# Substitutions in a minibinder against DivIVA

The target is the DivIVA protein from Tumebacillus.

Target sequence: MPKITKRSLWGYAPDSVDAVIHTLQTQHDEKIRHLQVELEELTQSNDRLHTEIASLQESMQNTADEQIATMLLQAHLEQTREVYEMLEEIKLLEEKQEEVLEVTHLHKESVVHQVLDKLKQLEVNLQQQVKEGEHGGTSGL

Starting binder sequence: MSEEEKEELKKEIAETFDRTQELSDIKFEIIIKLLKKIGADPDFIESVRKNNEKVKELIEEAKERLLKLVD

The two are predicted to dock like this:
């Protein structure tokens, strides 16, 4: 009878508490698994795109438009890598919450700010990429 | 962190994600226009479109998950 150590104060609904905990853990596991599948799909898509960009570079006639297109495609792959890294950091935090059942407020706040900082850097990079693409695209006429 | 500070942080997160999506859409439109201009294979252009659709979905998922972490 290894399970009879519970106190009488909480003993009168032990199975329903266990069922709620199991349901919450299952929902948490499904959320993490869903994100893991999405990240795997992004990785496969990025690998395919990387190969296709390399093939495009080999066939190029080295015009200004082709150089700008290549630059923007390479920047797009970097953007996808940065999105992957943001979600991986979130996934690692979510996995810790499941594993230890306790995450300090300070640790959660630290991860939130770290992800926001990465996003602000991505915003700056995108602003520069738009400027570079618009300048290259308007050189005709 | 106070409830007021949480709401200010949530607003900053949401606005930064929304601006990032806007800029990403503008950059992607430029990419597609250039790829068509240089005569890139339509199958390659479609592959790039599908990759971008996935990235946009994941940016929105990151926004939703990050906002939940502040709660």

All structures and effects on binding described here are computed predictions, not measurements.

## 1. K37I/R65Q

In the starting binder, our first reference, Lys37 forms a salt bridge with target Asp65. Binder Arg65 forms another with target Glu94 and touches Lys31, Leu35 and Ile90. The substitutions are predicted to hurt binding greatly. No reliable bound structure emerges; losing both charge pairs is a plausible cause.

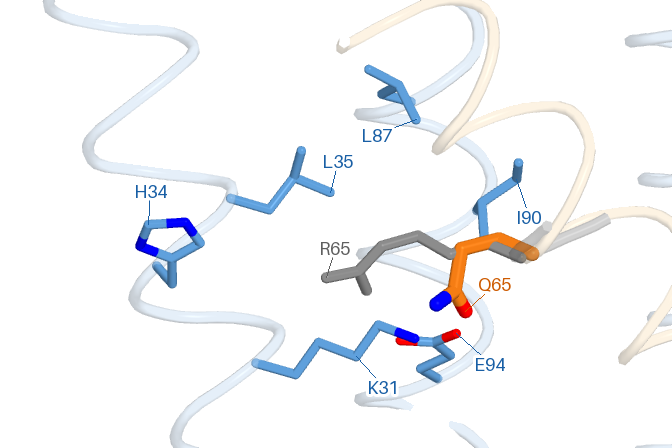
R65Q near target Lys31, Ile90 and Glu94, with the old side chain gray, the new one orange and target residues blue. In every panel, a dashed line is a polar contact in that particular model; the text goes by what most predictions agree on, which may be fewer bonds.

## 2. L34S/I38H

Binder Leu34 rests against target Asp65, Ile68 and Ala69, and binder Ile38 against Asp65 and Glu66. The modelled interface is much less stable after this change. The binder's placement becomes uncertain, perhaps because small serine and polar histidine cover this patch poorly.

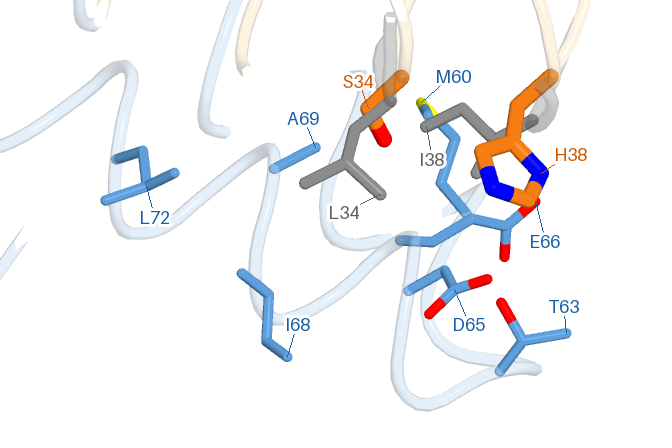
L34S/I38H near target Asp65, Glu66, Ile68 and Ala69.

## 3. R19N/R65K

Binder Arg19 and Arg65 pair with target Glu123 and Glu94, respectively. Carrying these substitutions, the binder is severely impaired in predicted binding. Asn19 hydrogen-bonds to Glu123. Lys65 keeps the salt bridge but loses arginine's packing on target Lys31 and Leu35 and its hydrogen bond to the Lys31 backbone, suggesting that charge alone is insufficient.

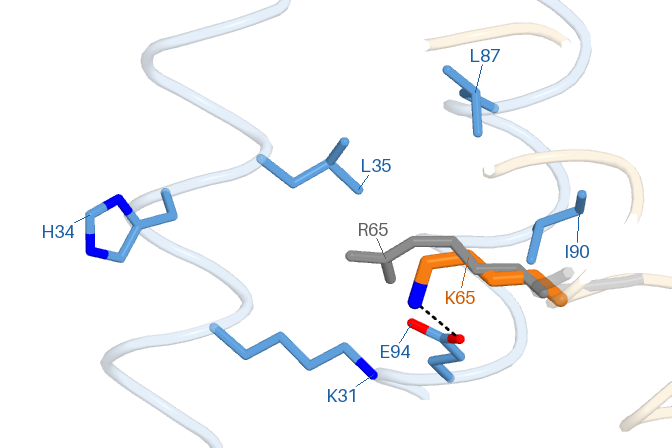
R65K near target Lys31, Leu35 and Glu94.

## 4. M1Y/F17W

Here we replace binder Met1, which touches target Glu109, and Phe17, which touches target Leu119. Computed binding is diminished. Both partners are retained, and Tyr1 adds a hydrogen bond to target His113. Hydrogen bonds to target His76 and Glu52 disappear elsewhere, which may outweigh that gain.

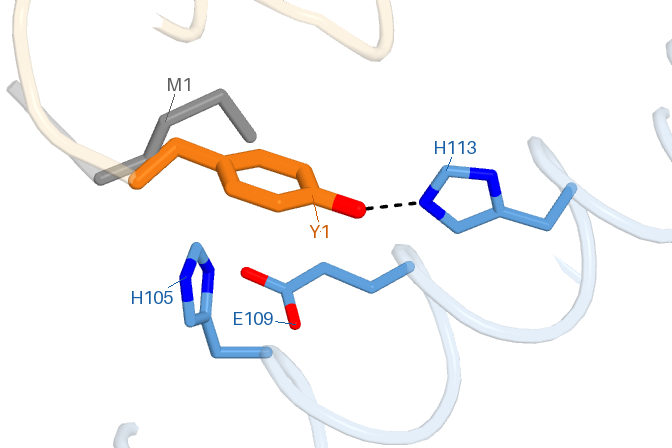
M1Y near target Glu109 and His113.

## 5. K27Q/I38K

Binder Lys27 hydrogen-bonds to target His76 and Gln79, while Ile38 lies against target Asp65 and Glu66. This pair is predicted to hurt binding badly and yields no dependable complex. Lysine at 38 might seem suited to acidic neighbours, but isoleucine's compact packing may matter more.

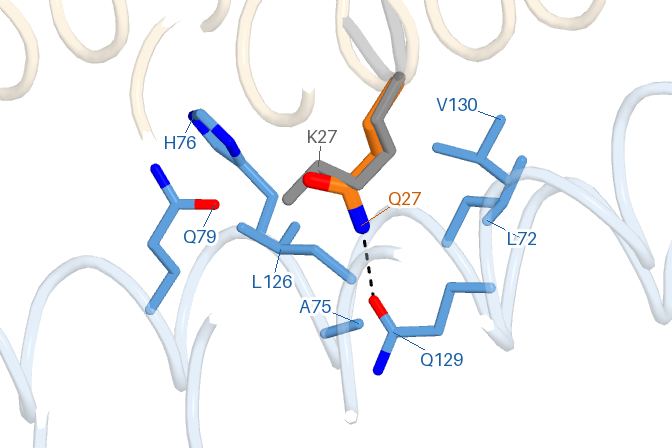
K27Q near target His76 and Gln79.

## 6. I38L/L69R

Binder Ile38 contacts target Asp65 and Glu66; binder Leu69 sits among target Ile90, Leu93 and Val112. The predicted interface is less stable than the reference's. Leu38 keeps the same partners, whereas Arg69 leaves Ile90 and Val112 and lies against Leu93 and Glu94. Lost hydrophobic packing is a likely cost.

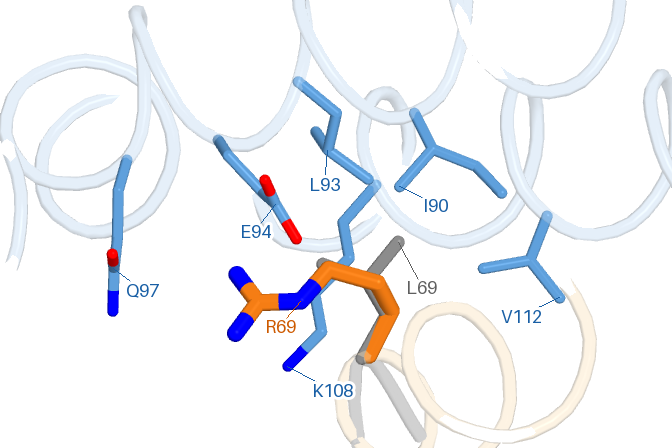
L69R near target Ile90, Leu93, Glu94 and Val112.

## 7. T16V/L58V

Binder Thr16 touches target Leu116 and Leu119, and Leu58 spans target Glu38, Leu42 and Leu87. The variant is expected to bind more weakly. The binder shifts: Val16 has no consistent partner, and Val58 meets target Val83, Tyr84 and Leu87. Valine may be too short to preserve leucine's fit.

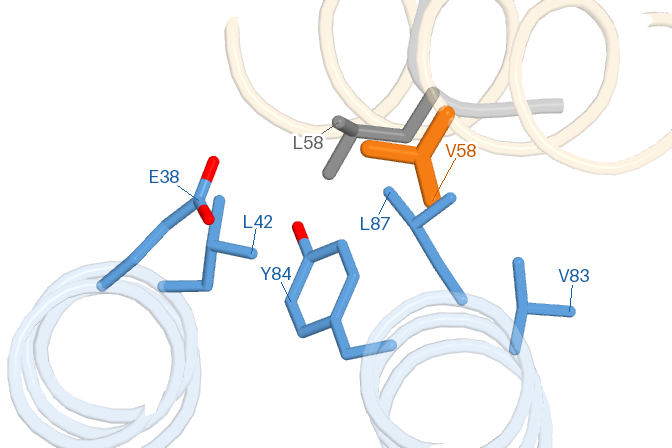
L58V near target Glu38, Leu42, Val83 and Leu87.

## 8. L9Y/K27Y

Tyrosines replace binder Leu9, which contacts target His113, and Lys27, which bonds to target His76 and Gln79. Predicted binding is sharply diminished, with no trustworthy docking. As in variant 5, removing the long, charged lysine may contribute, though neither variant isolates it.

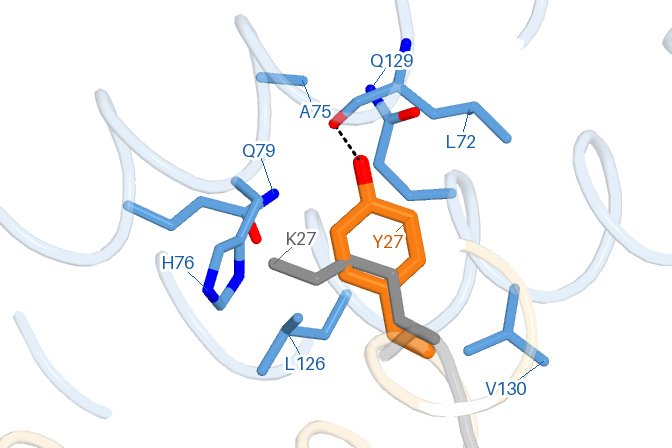
K27Y near target His76, Gln79 and Leu126.

## 9. L34Q/L66A

Binder Leu34 covers target Asp65, Ile68 and Ala69, and Leu66 packs against target Ile90, Val112 and Val115. The substitutions are predicted to help binding, and this variant becomes the reference. Gln34 retains the Ile68 and Ala69 packing while hydrogen-bonding to Asp65, including its backbone. Ala66 only grazes the valines. Glutamine plausibly offers both reach and polarity, where the earlier serine lacked reach, but either substitution could be responsible.

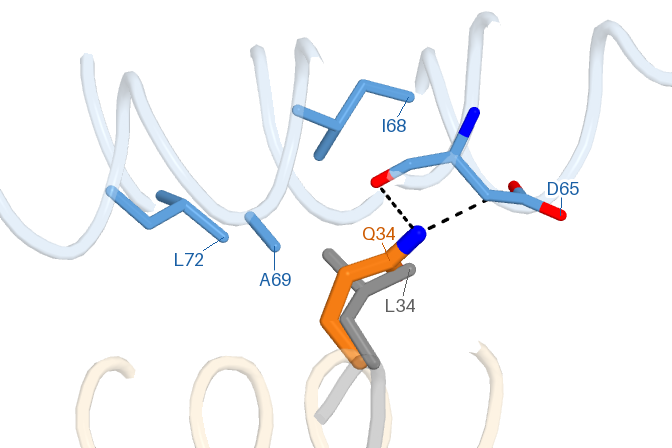
L34Q near target Asp65, Ile68 and Ala69.

## 10. I13W/F17L

In the new reference, binder Ile13 just brushes target Val112 and Leu116, while Phe17 contacts target Met86 and Leu119. The computed interface is far less stable after the change, and the binder cannot be placed reliably. Tryptophan may crowd its neighbours, or leucine may fail to fill phenylalanine's space.

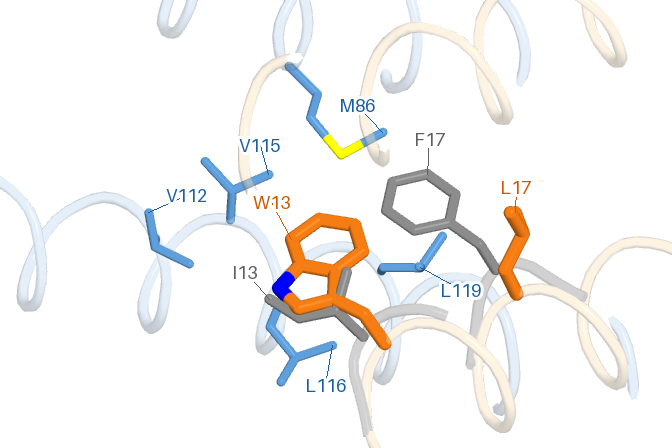
I13W/F17L near target Met86, Val112, Leu116 and Leu119.

## 11. L58F/L69W

Binder Leu58 packs against target Glu38, Leu42 and Leu87, and Leu69 against target Ile90, Leu93 and Val112. With aromatics at both, predicted binding is heavily impaired. No convincing complex forms. Given variants 6 and 7, these sites may need leucine's shape as well as its hydrophobicity.

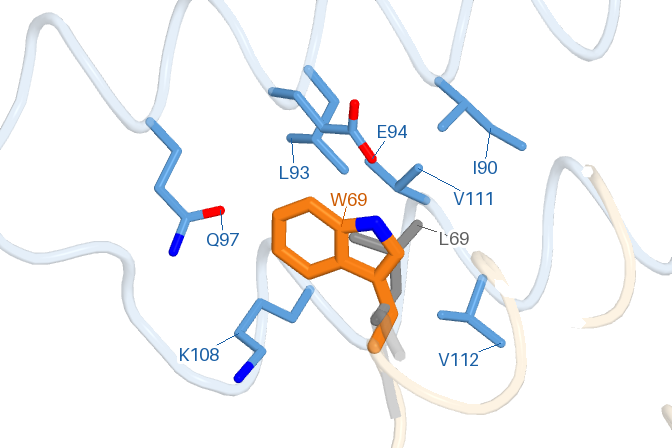
L69W near target Ile90, Leu93 and Val112.

## 12. A62S/L69F

This variant changes binder Ala62, which touches target Leu87, and again Leu69, beside target Ile90, Leu93 and Val112. Modelled binding is greatly diminished, leaving the arrangement uncertain. A hydroxyl may sit poorly against Leu87, and a rigid ring may misfit at 69.

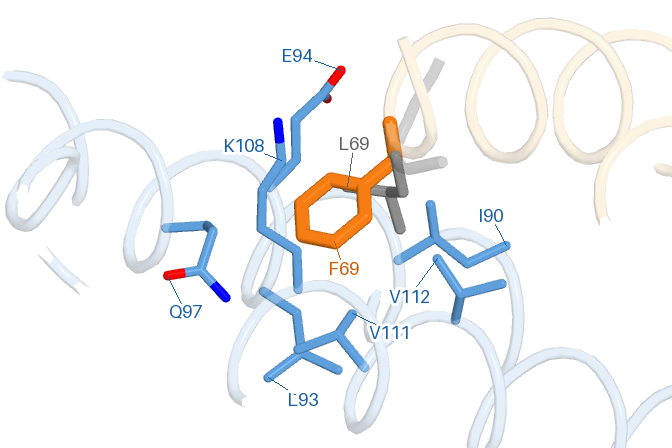
L69F near target Ile90, Leu93 and Val112.

## 13. L23N/I31L

Binder Leu23 lies against target Leu126 and Gln127, and Ile31 against target Leu72 and His76. The pair is predicted to help binding and joins L34Q/L66A in the reference. Asn23 has no lasting target contact, while Leu31 keeps both partners and adds target Leu73. Branching farther from the backbone may let leucine fit this hydrophobic patch better, although Asn23 could also contribute.

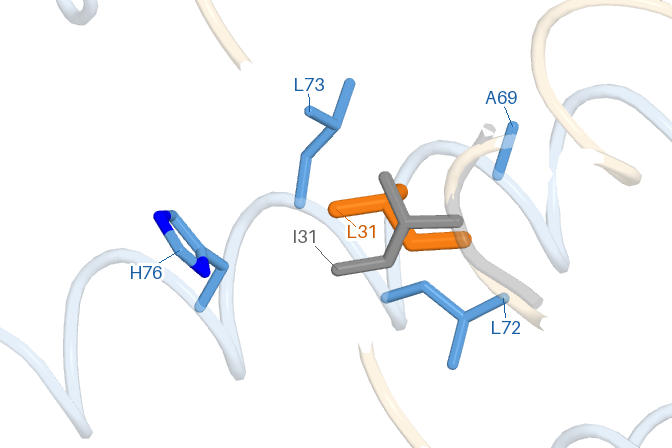
I31L near target Leu72, Leu73 and His76.

## 14. F17Y/R65Q

Binder Phe17 now touches target Met86, and Arg65 still links target Lys31, Leu35, Ile90 and Glu94. The predicted interface is much less stable with these substitutions. Tyr17 has no regular partner, and Gln65 keeps only Ile90. Losing arginine's salt bridge and reach probably matters, as may the lost Met86 contact.

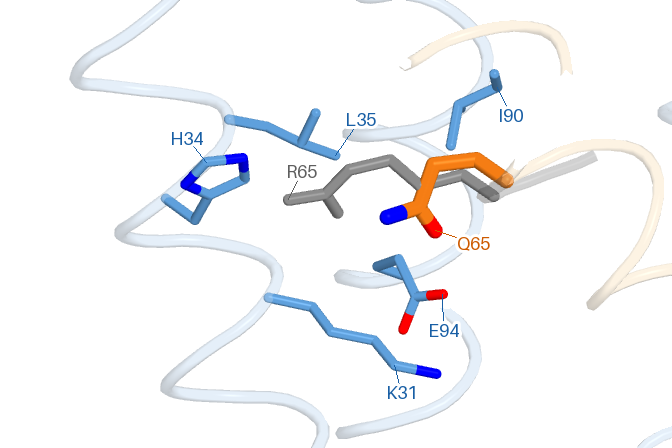
R65Q near target Lys31, Leu35, Ile90 and Glu94.

## 15. K37N/N51F

Binder Lys37 pairs with target Asp65, and Asn51 hydrogen-bonds to target Ser45, Asn46 and His76. This variant is strongly impaired in computed binding and has no credible bound structure. Asparagine lacks lysine's charge and phenylalanine cannot supply asparagine's hydrogen bonds, so either loss could explain it.

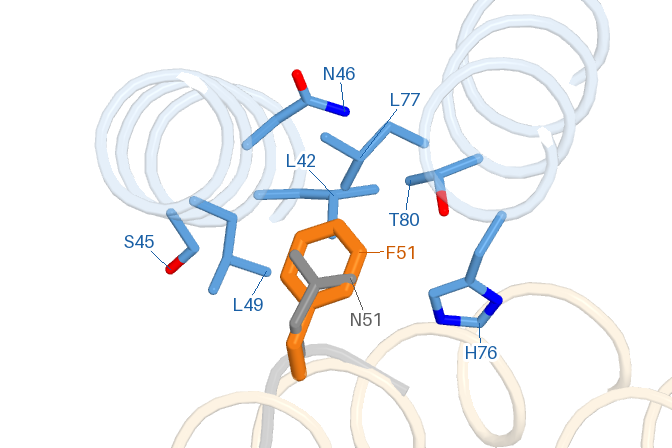
N51F near target Ser45, Asn46 and His76.

## 16. T16D/R65T

Here we replace binder Thr16, now without a persistent target partner, and Arg65, which extends between target Lys31 and Glu94. Predicted binding falls steeply. Asp16 approaches the like-charged target Glu123, and Thr65 touches only Ile90. Repulsion may compound the loss of arginine's network.

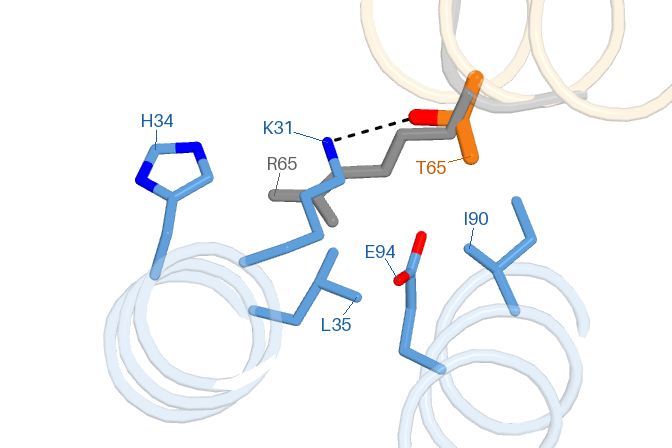
R65T near target Lys31, Ile90 and Glu94.

## 17. R19H/I59Y

Binder Arg19 no longer contacts the target consistently, while Ile59 rests on target Val83. The substitutions are predicted neither to help nor to hurt appreciably, so the reference stays. His19 touches target Glu123, and Tyr59 keeps Val83 while hydrogen-bonding to target Gln79. The contacts do not explain why these additions bring no gain.

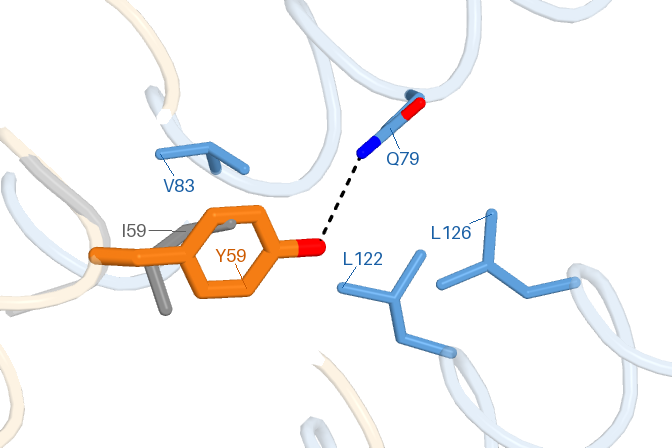
I59Y near target Gln79 and Val83.

## 18. L9V/L31I

Binder Leu9 lacks a steady partner, and Leu31 contacts target Leu72, Leu73 and His76. The modelled interface is less stable after the change. Val9 also stays unengaged, while Ile31 loses Leu73, although binder Val48 regains it. This mirrors variant 13 and strengthens the inference that leucine suits position 31.

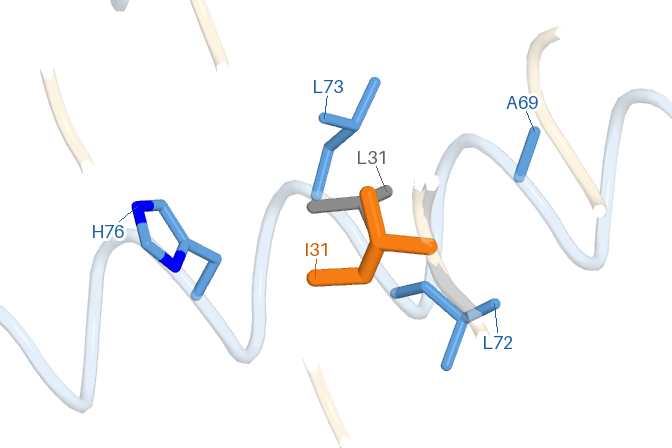
L31I near target Leu72, Leu73 and His76.

## 19. I26F/I38N

Binder Ile26 makes no sustained target contact, while Ile38 packs against target Asp65, Glu66 and Ala69. The variant is expected to bind far more weakly. Phe26 finds no partner. Asn38 hydrogen-bonds to the backbone of Asp65 and Glu66 but loses Ala69, and binder Gln34 loses a hydrogen bond to Asp65. The new bonds may not repay the disturbed fit.

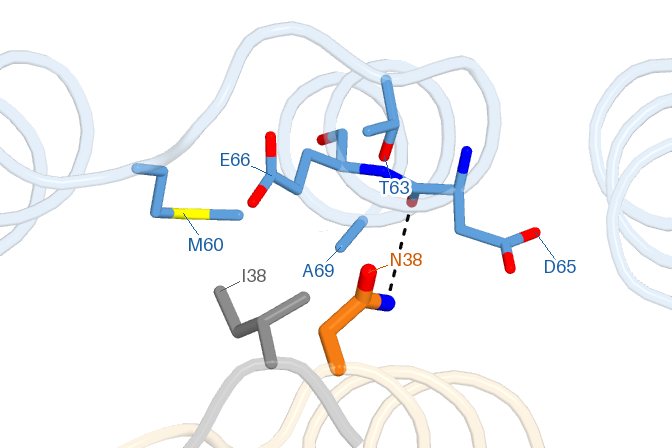
I38N near target Asp65, Glu66 and Ala69.

## The final design and the target's preferences

The best design is variant 13, carrying L23N/I31L/L34Q/L66A. Its interface is confidently modelled, and its predicted binding is far better than the starting binder's.

Final binder sequence: MSEEEKEELKKEIAETFDRTQENSDIKFEILIKQLKKIGADPDFIESVRKNNEKVKELIEEAKERALKLVD

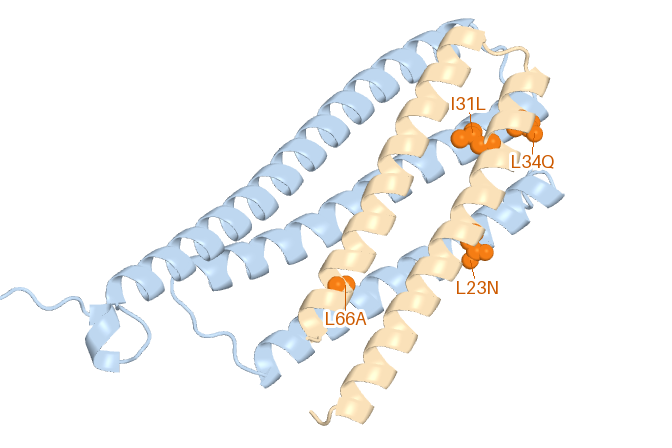
The whole final complex, with the target pale blue, the binder pale orange and side chains that differ from the start as orange spheres.

Because substitutions came in pairs, preferences at single positions remain inferences. On the binder's first helix, the predictions favor leucine at 31 against target Leu72, Leu73 and His76. Around target Asp65, they favor glutamine at 34 for packing and hydrogen bonding, lysine at 37 for charge, and isoleucine at 38 for shape. Binder Phe17 and Lys27 also seem worth keeping.

On the second helix, they favor Asn51 for hydrogen bonds to target Ser45, Asn46 and His76, leucine at 58 and 69 for hydrophobic fit, and small, nonpolar Ala62 against target Leu87. Arginine suits 65, where it reaches both the target's Lys31 backbone and Glu94. Binder Phe44, never varied, packs into target Leu49, Ile53, Leu56 and Leu73. Large hydrophobic side chains appear dispensable at 23 and 66.

The predictions argue against aromatics at binder positions 51, 58 and 69, polar or charged residues at 38, and removing the charge at 37 or shortening the side chain at 65.